Scientist: What surface does this minibinder cover? The target is a flavin reductase like domain-containing protein from Cytophagia.

Target sequence: MARRLLKYKNYDIHSITTATPDGRRNANIAMWITQTAMGGKMLCVALDKTDYTLELVKESGILNVNLLAEEQTKLIARLGRKSGRDTDKFKNLACETDERGCPYLTEAVGYVQCQVTGSADSGDHEVVVCEVLKQTVLHPEKKVMTHHFLREKGLVRG

Starting binder, 64 residues: NENKTEEELAEEFLQAAIKNMEEDGKSPDDVTDKDKADAKEAAKLMKKEGLSPFVIYILFPGLL

Modelled complex:
Amino acid sequence: MARRLLKYKNYDIHSITTATPDGRRNANIAMWITQTAMGGKMLCVALDKTDYTLELVKESGILNVNLLAEEQTKLIARLGRKSGRDTDKFKNLACETDERGCPYLTEAVGYVQCQVTGSADSGDHEVVVCEVLKQTVLHPEKKVMTHHFLREKGLVRG
Amino acid sequence: NENKTEEELAEEFLQAAIKNMEEDGKSPDDVTDKDKADAKEAAKLMKKEGLSPFVIYILFPGLL
Repeated sequence: MARRLLKYKNYDIHSITTATPDGRRNANIAMWITQTAMGGKMLCVALDKTDYTLELVKESGILNVNLLAEEQTKLIARLGRKSGRDTDKFKNLACETDERGCPYLTEAVGYVQCQVTGSADSGDHEVVVCEVLKQTVLHPEKKVMTHHFLREKGLVRG
Repeated sequence: NENKTEEELAEEFLQAAIKNMEEDGKSPDDVTDKDKADAKEAAKLMKKEGLSPFVIYILFPGLL
């Protein structure tokens, strides 16, 4: 069956995590992340303009891109809620903090430590431009969660 | 969005699905009971579970 062209793309499922110096932190679910420089030196991260995670990233200037594993499908609903301002999403979540105080998810395939260098308006999302400071593989044996994998598992409808 | 009832949100999702079907070259008459059920479920998840619009996009891509 033909679909609109962009529905043919397969996207990795990520969680973006961040923290401010005063200890506020959040995690979300995101898909639209890509390398924008050779050698993996730059990423663009699209964040919903209404996302509390974007608000914190603008304040902190830092984020981690957590590449989710296939066994982490339960995090989609858990981290995909709008209520991160009023609820500590990290309670009972396997996570640690890096040397900057930014959270990362210890059960993910790995994470990319990012420094924000700019942003651009992109309609209902803001595109955050990041310098990659470090890439860490935590579990090289795990498979990356993708949108097509979610469809294969019957978690995507339509 | 936050001021809409679950029923109003489900209807908006269904109308978005119809628009997407027309962009794919299908008739609005091709709407199925499954499409209607998906729209209702997405609305329920948004209102009752607090899922973000982007997570609804991931799980129900035909509704957005």

Colleague: Mostly loops, including the target's hydrophobic Met31 and Trp32, exposed backbone around Gly80, and positively charged Arg4 and Arg157. The structures and changes in binding are all computed, not measured.

Scientist: Help me understand how E23R+I58N affects recognition. Binder Glu23 forms a salt bridge with target Arg4, while Ile58 rests against target Met31 and bonds through its backbone to His147.

Colleague: Predicted recognition suffers, so the start remains our baseline. Asn58 keeps those contacts, but Arg23 puts a positive charge beside target Arg4, which also loses its hydrogen bonds to binder Asn20 and Asp24. Repulsion is a plausible cause, though the swaps aren't separated.

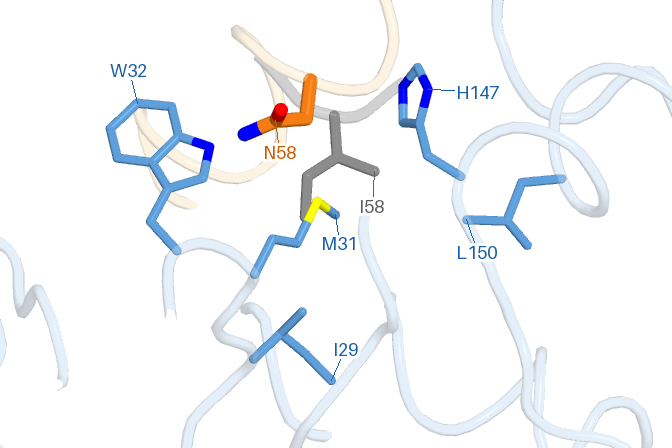
I58N near target Met31 and His147, with the old side chain gray, the new one orange and target residues blue. Only one of the repeated predictions is pictured each time, with dashes for its possible hydrogen bonds; the discussion ignores those that don't recur across predictions.

Scientist: How would you rate D38E+E49Y+L51W for affinity? Asp38 pairs with target Arg157, Glu49 grazes target Arg81, and Leu51 leans on target Ala77.

Colleague: Negative, by the prediction. Tyr49 bonds through its backbone to target Arg81, and Trp51 to the backbone of target Ala77. However, the longer Glu38 loses the salt bridge, which binder Glu41 picks up, and Ser52 loses a hydrogen bond to target Gly80. The gains apparently don't repay the disturbance.

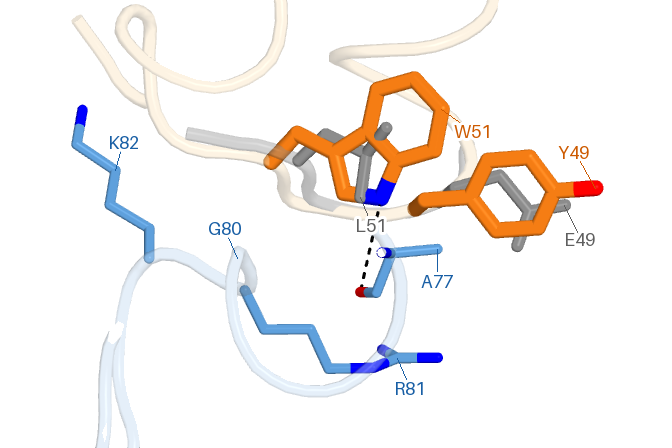
L51W and E49Y beside target Ala77, Gly80, Arg81 and Lys82.

Scientist: How does F54I+V55E+L59R stack up against the baseline? In the binder's third helix, Phe54 contacts target Ala30, Met31, Trp32 and His125, Val55 touches target Gly80, and Leu59 shares a backbone hydrogen bond with target Arg157.

Colleague: Far behind in predicted binding. The variant has no reliable placement, so I can't describe new contacts. Shrinking one hydrophobic side chain and charging two others may spoil this helix's binding face.

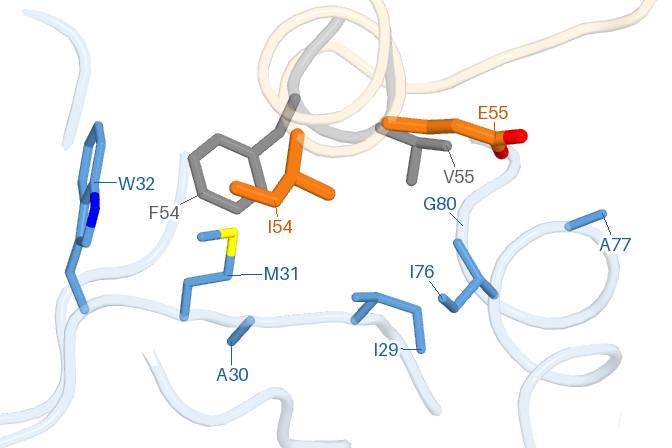
F54I and V55E with target Met31, Trp32, Ile76 and Gly80.

Scientist: Does F54Y+F60G+L64M make it bind better? Besides Phe54 on its hydrophobic patch, that changes Phe60, against target Arg157, and Leu64, which just brushes target Arg4.

Colleague: No, it's predicted to bind far worse, with no trustworthy bound arrangement. Glycine removes a ring and loosens the loop, while tyrosine adds a hydroxyl to a largely nonpolar contact. Either could hurt.

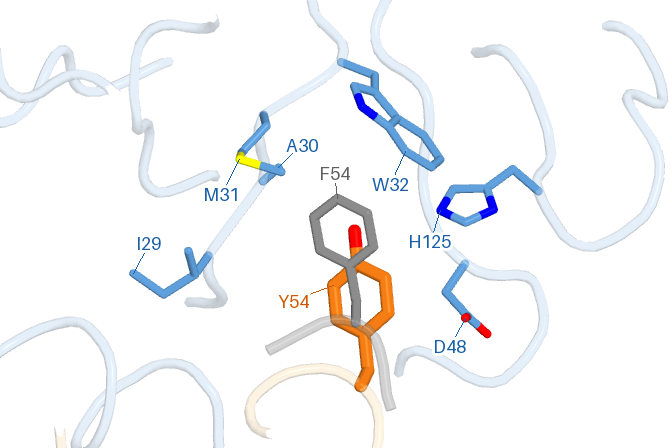
F54Y among target Ala30, Met31, Trp32 and His125.

Scientist: Does G50D+Y57K+L59G compromise recognition? Gly50 and Leu59 make backbone hydrogen bonds with target Lys82 and Arg157 respectively, and Tyr57 lies against target Met31 and Trp32.

Colleague: Yes, severely in the prediction, and where the binder sits becomes uncertain. Possibly the loop needs glycine's flexibility at 50, lysine can't replace the aromatic packing, or glycine at 59 weakens the helix.

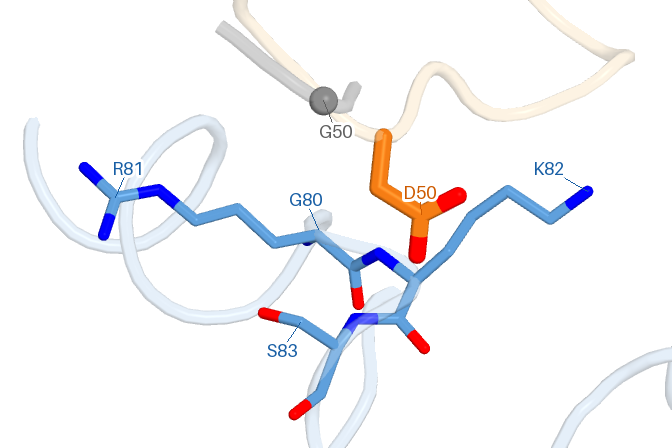
G50D laid onto the earlier design's pose, near target Gly80, Arg81 and Lys82.

Scientist: Evaluate F54Q+I58V against the baseline. Both original residues touch target Met31.

Colleague: It's expected to underperform. Val58 preserves isoleucine's contacts, whereas Gln54 exchanges the ring's broad packing for a hydrogen bond to target His125. That looks like a poor trade, although the smaller valine may contribute.

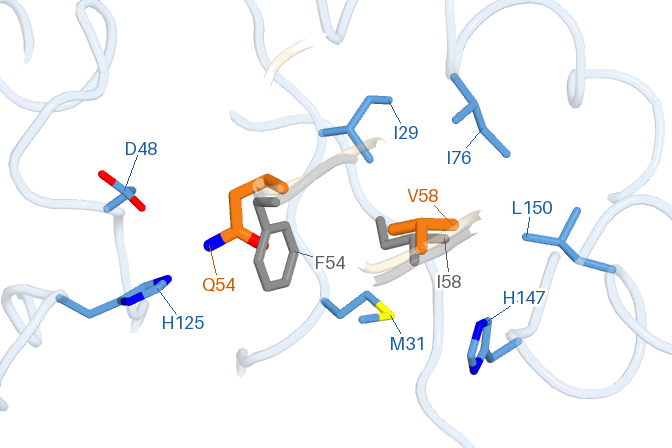
F54Q and I58V with target Met31, His125 and His147.

Scientist: What does E23Y+V55T+P61W do to recognition? Glu23 has its salt bridge, Val55 meets target Gly80, and Pro61 touches target Val156 while its backbone bonds to target Lys7.

Colleague: Predicted recognition improves, and this becomes the baseline. Trp61 keeps that bond, spreads across target Lys7, Tyr11, Met31 and His147, and adds a backbone bond with Arg157. Thr55, similar in shape to valine, keeps its packing and hydrogen-bonds to the backbone of target Gly80. Tyr23 has no stable contact here. The large indole and new hydroxyl plausibly outweigh the lost salt bridge, but neither can take sole credit.

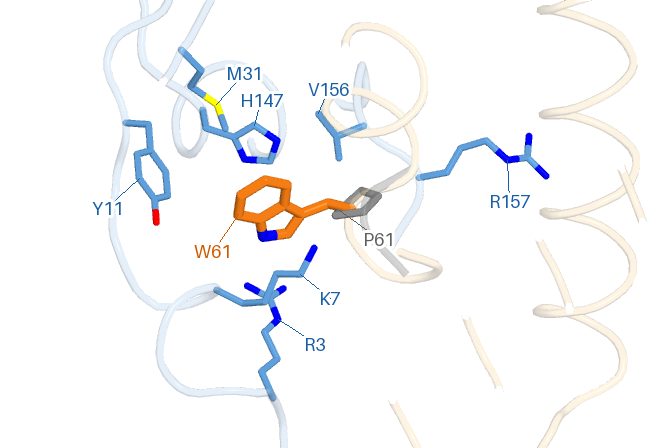
P61W among target Lys7, Tyr11, Met31, His147 and Arg157.

Scientist: Is E22K+L64Q positive, negative or null for affinity? Glu22 has no lasting target contact, and Leu64 now bonds through its backbone to target Arg4.

Colleague: Most likely positive, the prediction says, so both swaps carry forward. Lys22 still has no steady partner and Gln64 keeps the same bond, so the contacts don't explain the gain.

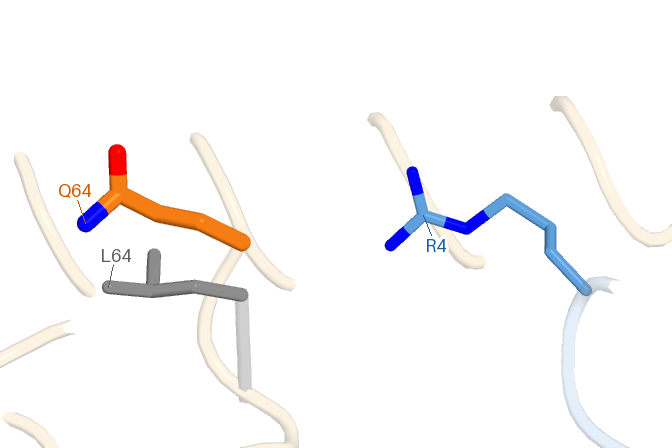
L64Q beside target Arg4.

Scientist: Where does K44R+L51I stand against that new baseline? Lys44 makes no persistent contact, and Leu51 rests on target Ala77.

Colleague: Roughly level in predicted binding, so neither swap is kept. Arg44 remains unengaged, and Ile51 only skims target Ala77 and the nearby loop. Preserving charge at one site and hydrophobicity at the other may explain the tolerance.

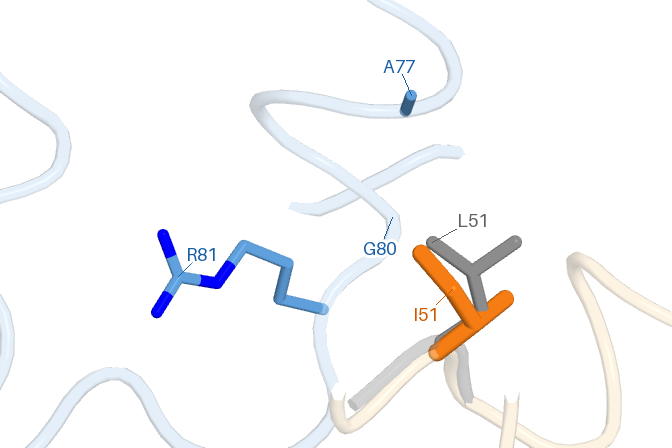
L51I near target Ala77, Gly80 and Arg81.

Scientist: Does A17G+L51I bind better? Leu51 again starts on target Ala77, while Ala17, in the first helix, has no regular target contact.

Colleague: No, modelled binding is worse. Ile51 keeps the contact this time, and Gly17 gains none. Since the previous variant tolerates isoleucine, I suspect glycine destabilises the helix, which the contacts can't show.

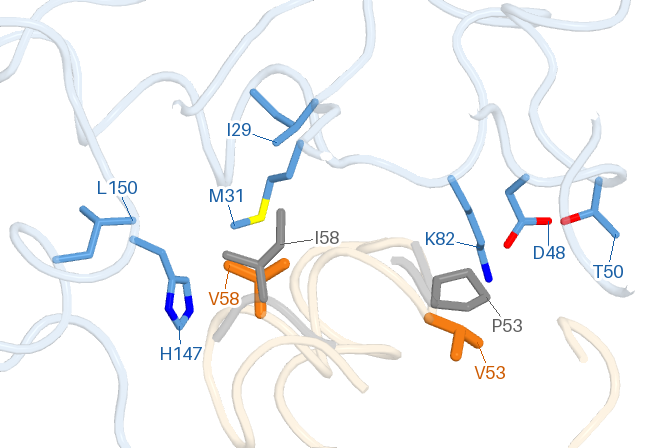
I58V and P53V with target Met31, Asp48, Lys82 and His147.

Scientist: Does E49R+P53V+I58V harm recognition? The backbone of Glu49 bonds to target Arg81, Pro53 lightly touches target Asp48, Thr50 and Lys82, and Ile58 meets target Met31 and His147.

Colleague: Yes, predicted recognition falls sharply, leaving no dependable picture of the complex. Val58 keeps its contacts in an earlier variant, so suspicion leans toward the other swaps. Arg49 brings positive charge toward a basic target loop, and losing proline may alter the start of the third helix.

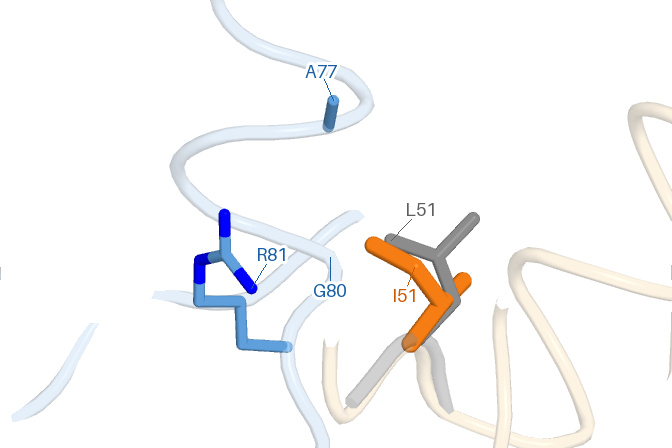
L51I from the A17G+L51I variant, beside target Ala77, Gly80 and Arg81.

Scientist: Assess D24Q+F54H+I58Y. Asp24 lies against target Arg4, and Phe54 and Ile58 share target Met31.

Colleague: It's predicted to fall far short of the baseline, without a credible binding position. Histidine is smaller and more polar than phenylalanine, and tyrosine may be too bulky at 58, but those explanations remain guesses.

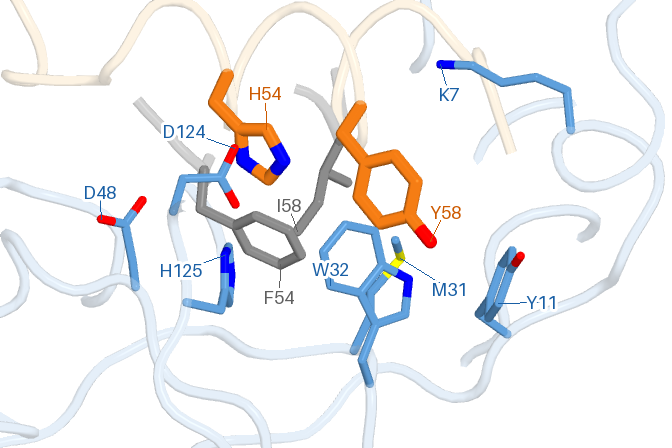
I58Y and F54H laid onto the earlier design's pose, with target Tyr11, Met31, Trp32 and His125.

Scientist: How does recognition respond to N20D+W61P+Q64F? Asn20 and Gln64 contact target Arg4, and Trp61 spans target Lys7, Tyr11, Met31 and His147.

Colleague: It suffers in the prediction. Asp20 gains a salt bridge to target Arg4, and the backbone of Phe64 bonds to target Arg4 and Lys7. Pro61 touches target His147, Val156 and Arg157, but gives up the packing on Lys7, Tyr11 and Met31 and the backbone bond with Arg157. Losing despite the added polar contacts supports a role for tryptophan, without isolating it.

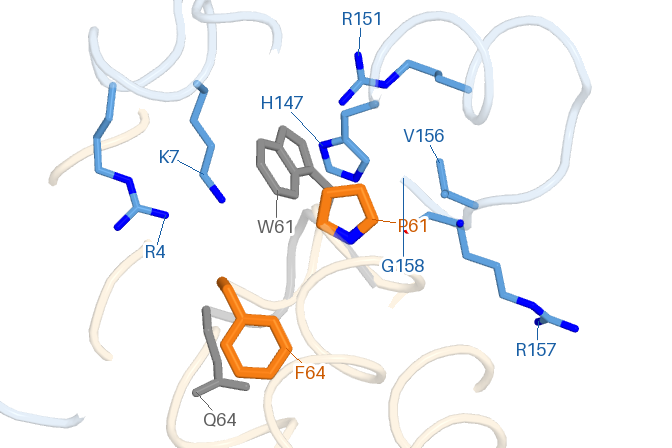
W61P and Q64F near target Arg4, Lys7, His147 and Arg157.

Scientist: What's your affinity rating for S52A+F60Y? Ser52 touches target Lys82 and bonds to the backbone of Gly80 through both its own backbone and its hydroxyl. Phe60 rests on target Arg157.

Colleague: Strongly negative, as computed. Ala52 loses the hydroxyl's bond but keeps the rest, and Tyr60 still meets target Arg157. Binder Asn20 and Glu41 also lose their packing. Serine may hold the two loops in register, though tyrosine's extra hydroxyl could carry its own cost.

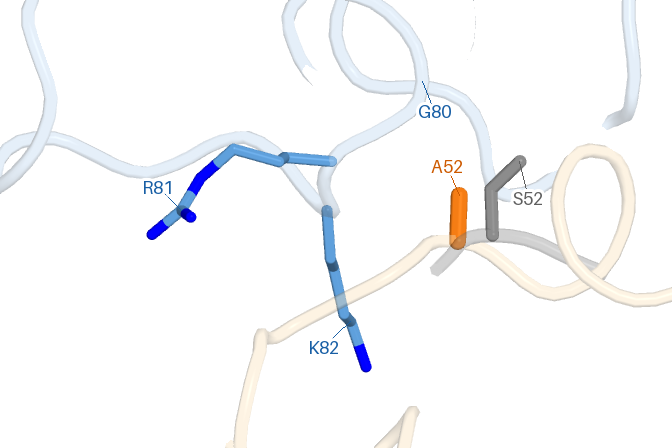
S52A beside target Gly80, Arg81 and Lys82.

Scientist: How does E41D+F54Y+G62A compare on binding? Glu41 leans on target Arg157, Phe54 occupies its patch, and Gly62 grazes target Arg3, Arg157 and Gly158.

Colleague: It's predicted to be far behind. Yet Asp41 gains a salt bridge to target Arg157, and Ala62 settles against target Gly158. Tyr54 loses target His125 but reaches Ile29 and bonds to the backbone of Met31. These contacts don't readily explain so large a drop. Burying a hydroxyl or restricting a glycine loop might cost more than the new bonds return.

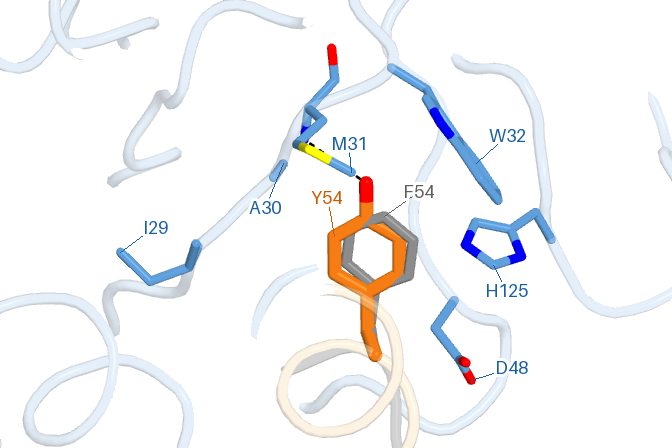
F54Y with target Ile29, Met31, Trp32 and His125.

Scientist: Does D24W+L51I+F60E improve binding? The original residues touch target Arg4, Ala77 and Arg157, respectively.

Colleague: No, predicted binding is far worse, and the binder's placement is unresolved. Glutamate might seem a natural partner for arginine, but it may be unable to replace a ring's packing surface. The bulky Trp24 could also interfere.

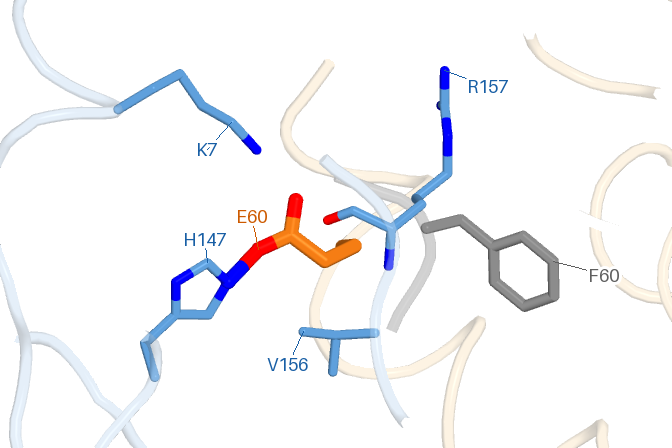
F60E near target Lys7, His147, Val156 and Arg157.

Scientist: Which design comes out best overall?

Colleague: The one carrying E22K+E23Y+V55T+P61W+L64Q. It's predicted to bind far better than the start, with a confidently modelled interface in which Tyr23 now rests against target Arg4.

Final sequence: NENKTEEELAEEFLQAAIKNMKYDGKSPDDVTDKDKADAKEAAKLMKKEGLSPFTIYILFWGLQ

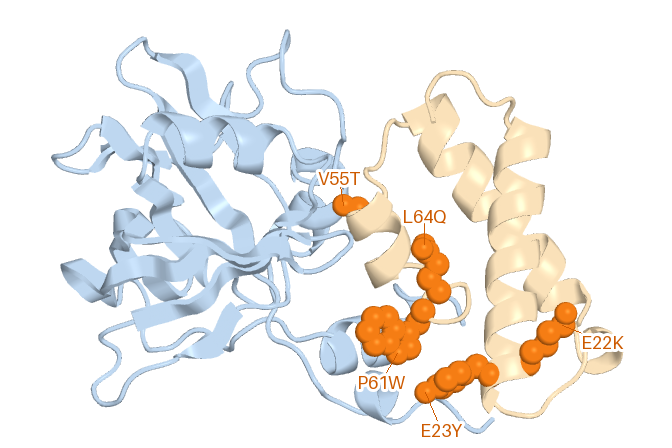
The whole final complex, with the target pale blue, the binder pale orange and side chains that differ from the start as orange spheres.

Scientist: So what does this target want from a binder?

Colleague: The predictions favor a hydrophobic face around target Met31 and Trp32, built from binder Phe54, Tyr57 and Ile58 and extended by a large aromatic, Trp61. Along the target's Gly80 loop, they favor small hydroxyl side chains that bond to exposed backbone, binder Ser52 and Thr55, with glycine at 50 and an aliphatic residue at 51. Target Arg157 is best served by binder Asp38's charge, Phe60's ring and backbone bonds from positions 59 and 61.

The swaps come in groups, so individual rules are inferences. Still, the predictions argue against replacing Phe54, even with tyrosine or histidine, placing positive charges beside the target's arginines, putting glycine in helices, or giving up aromatic packing for an extra polar bond.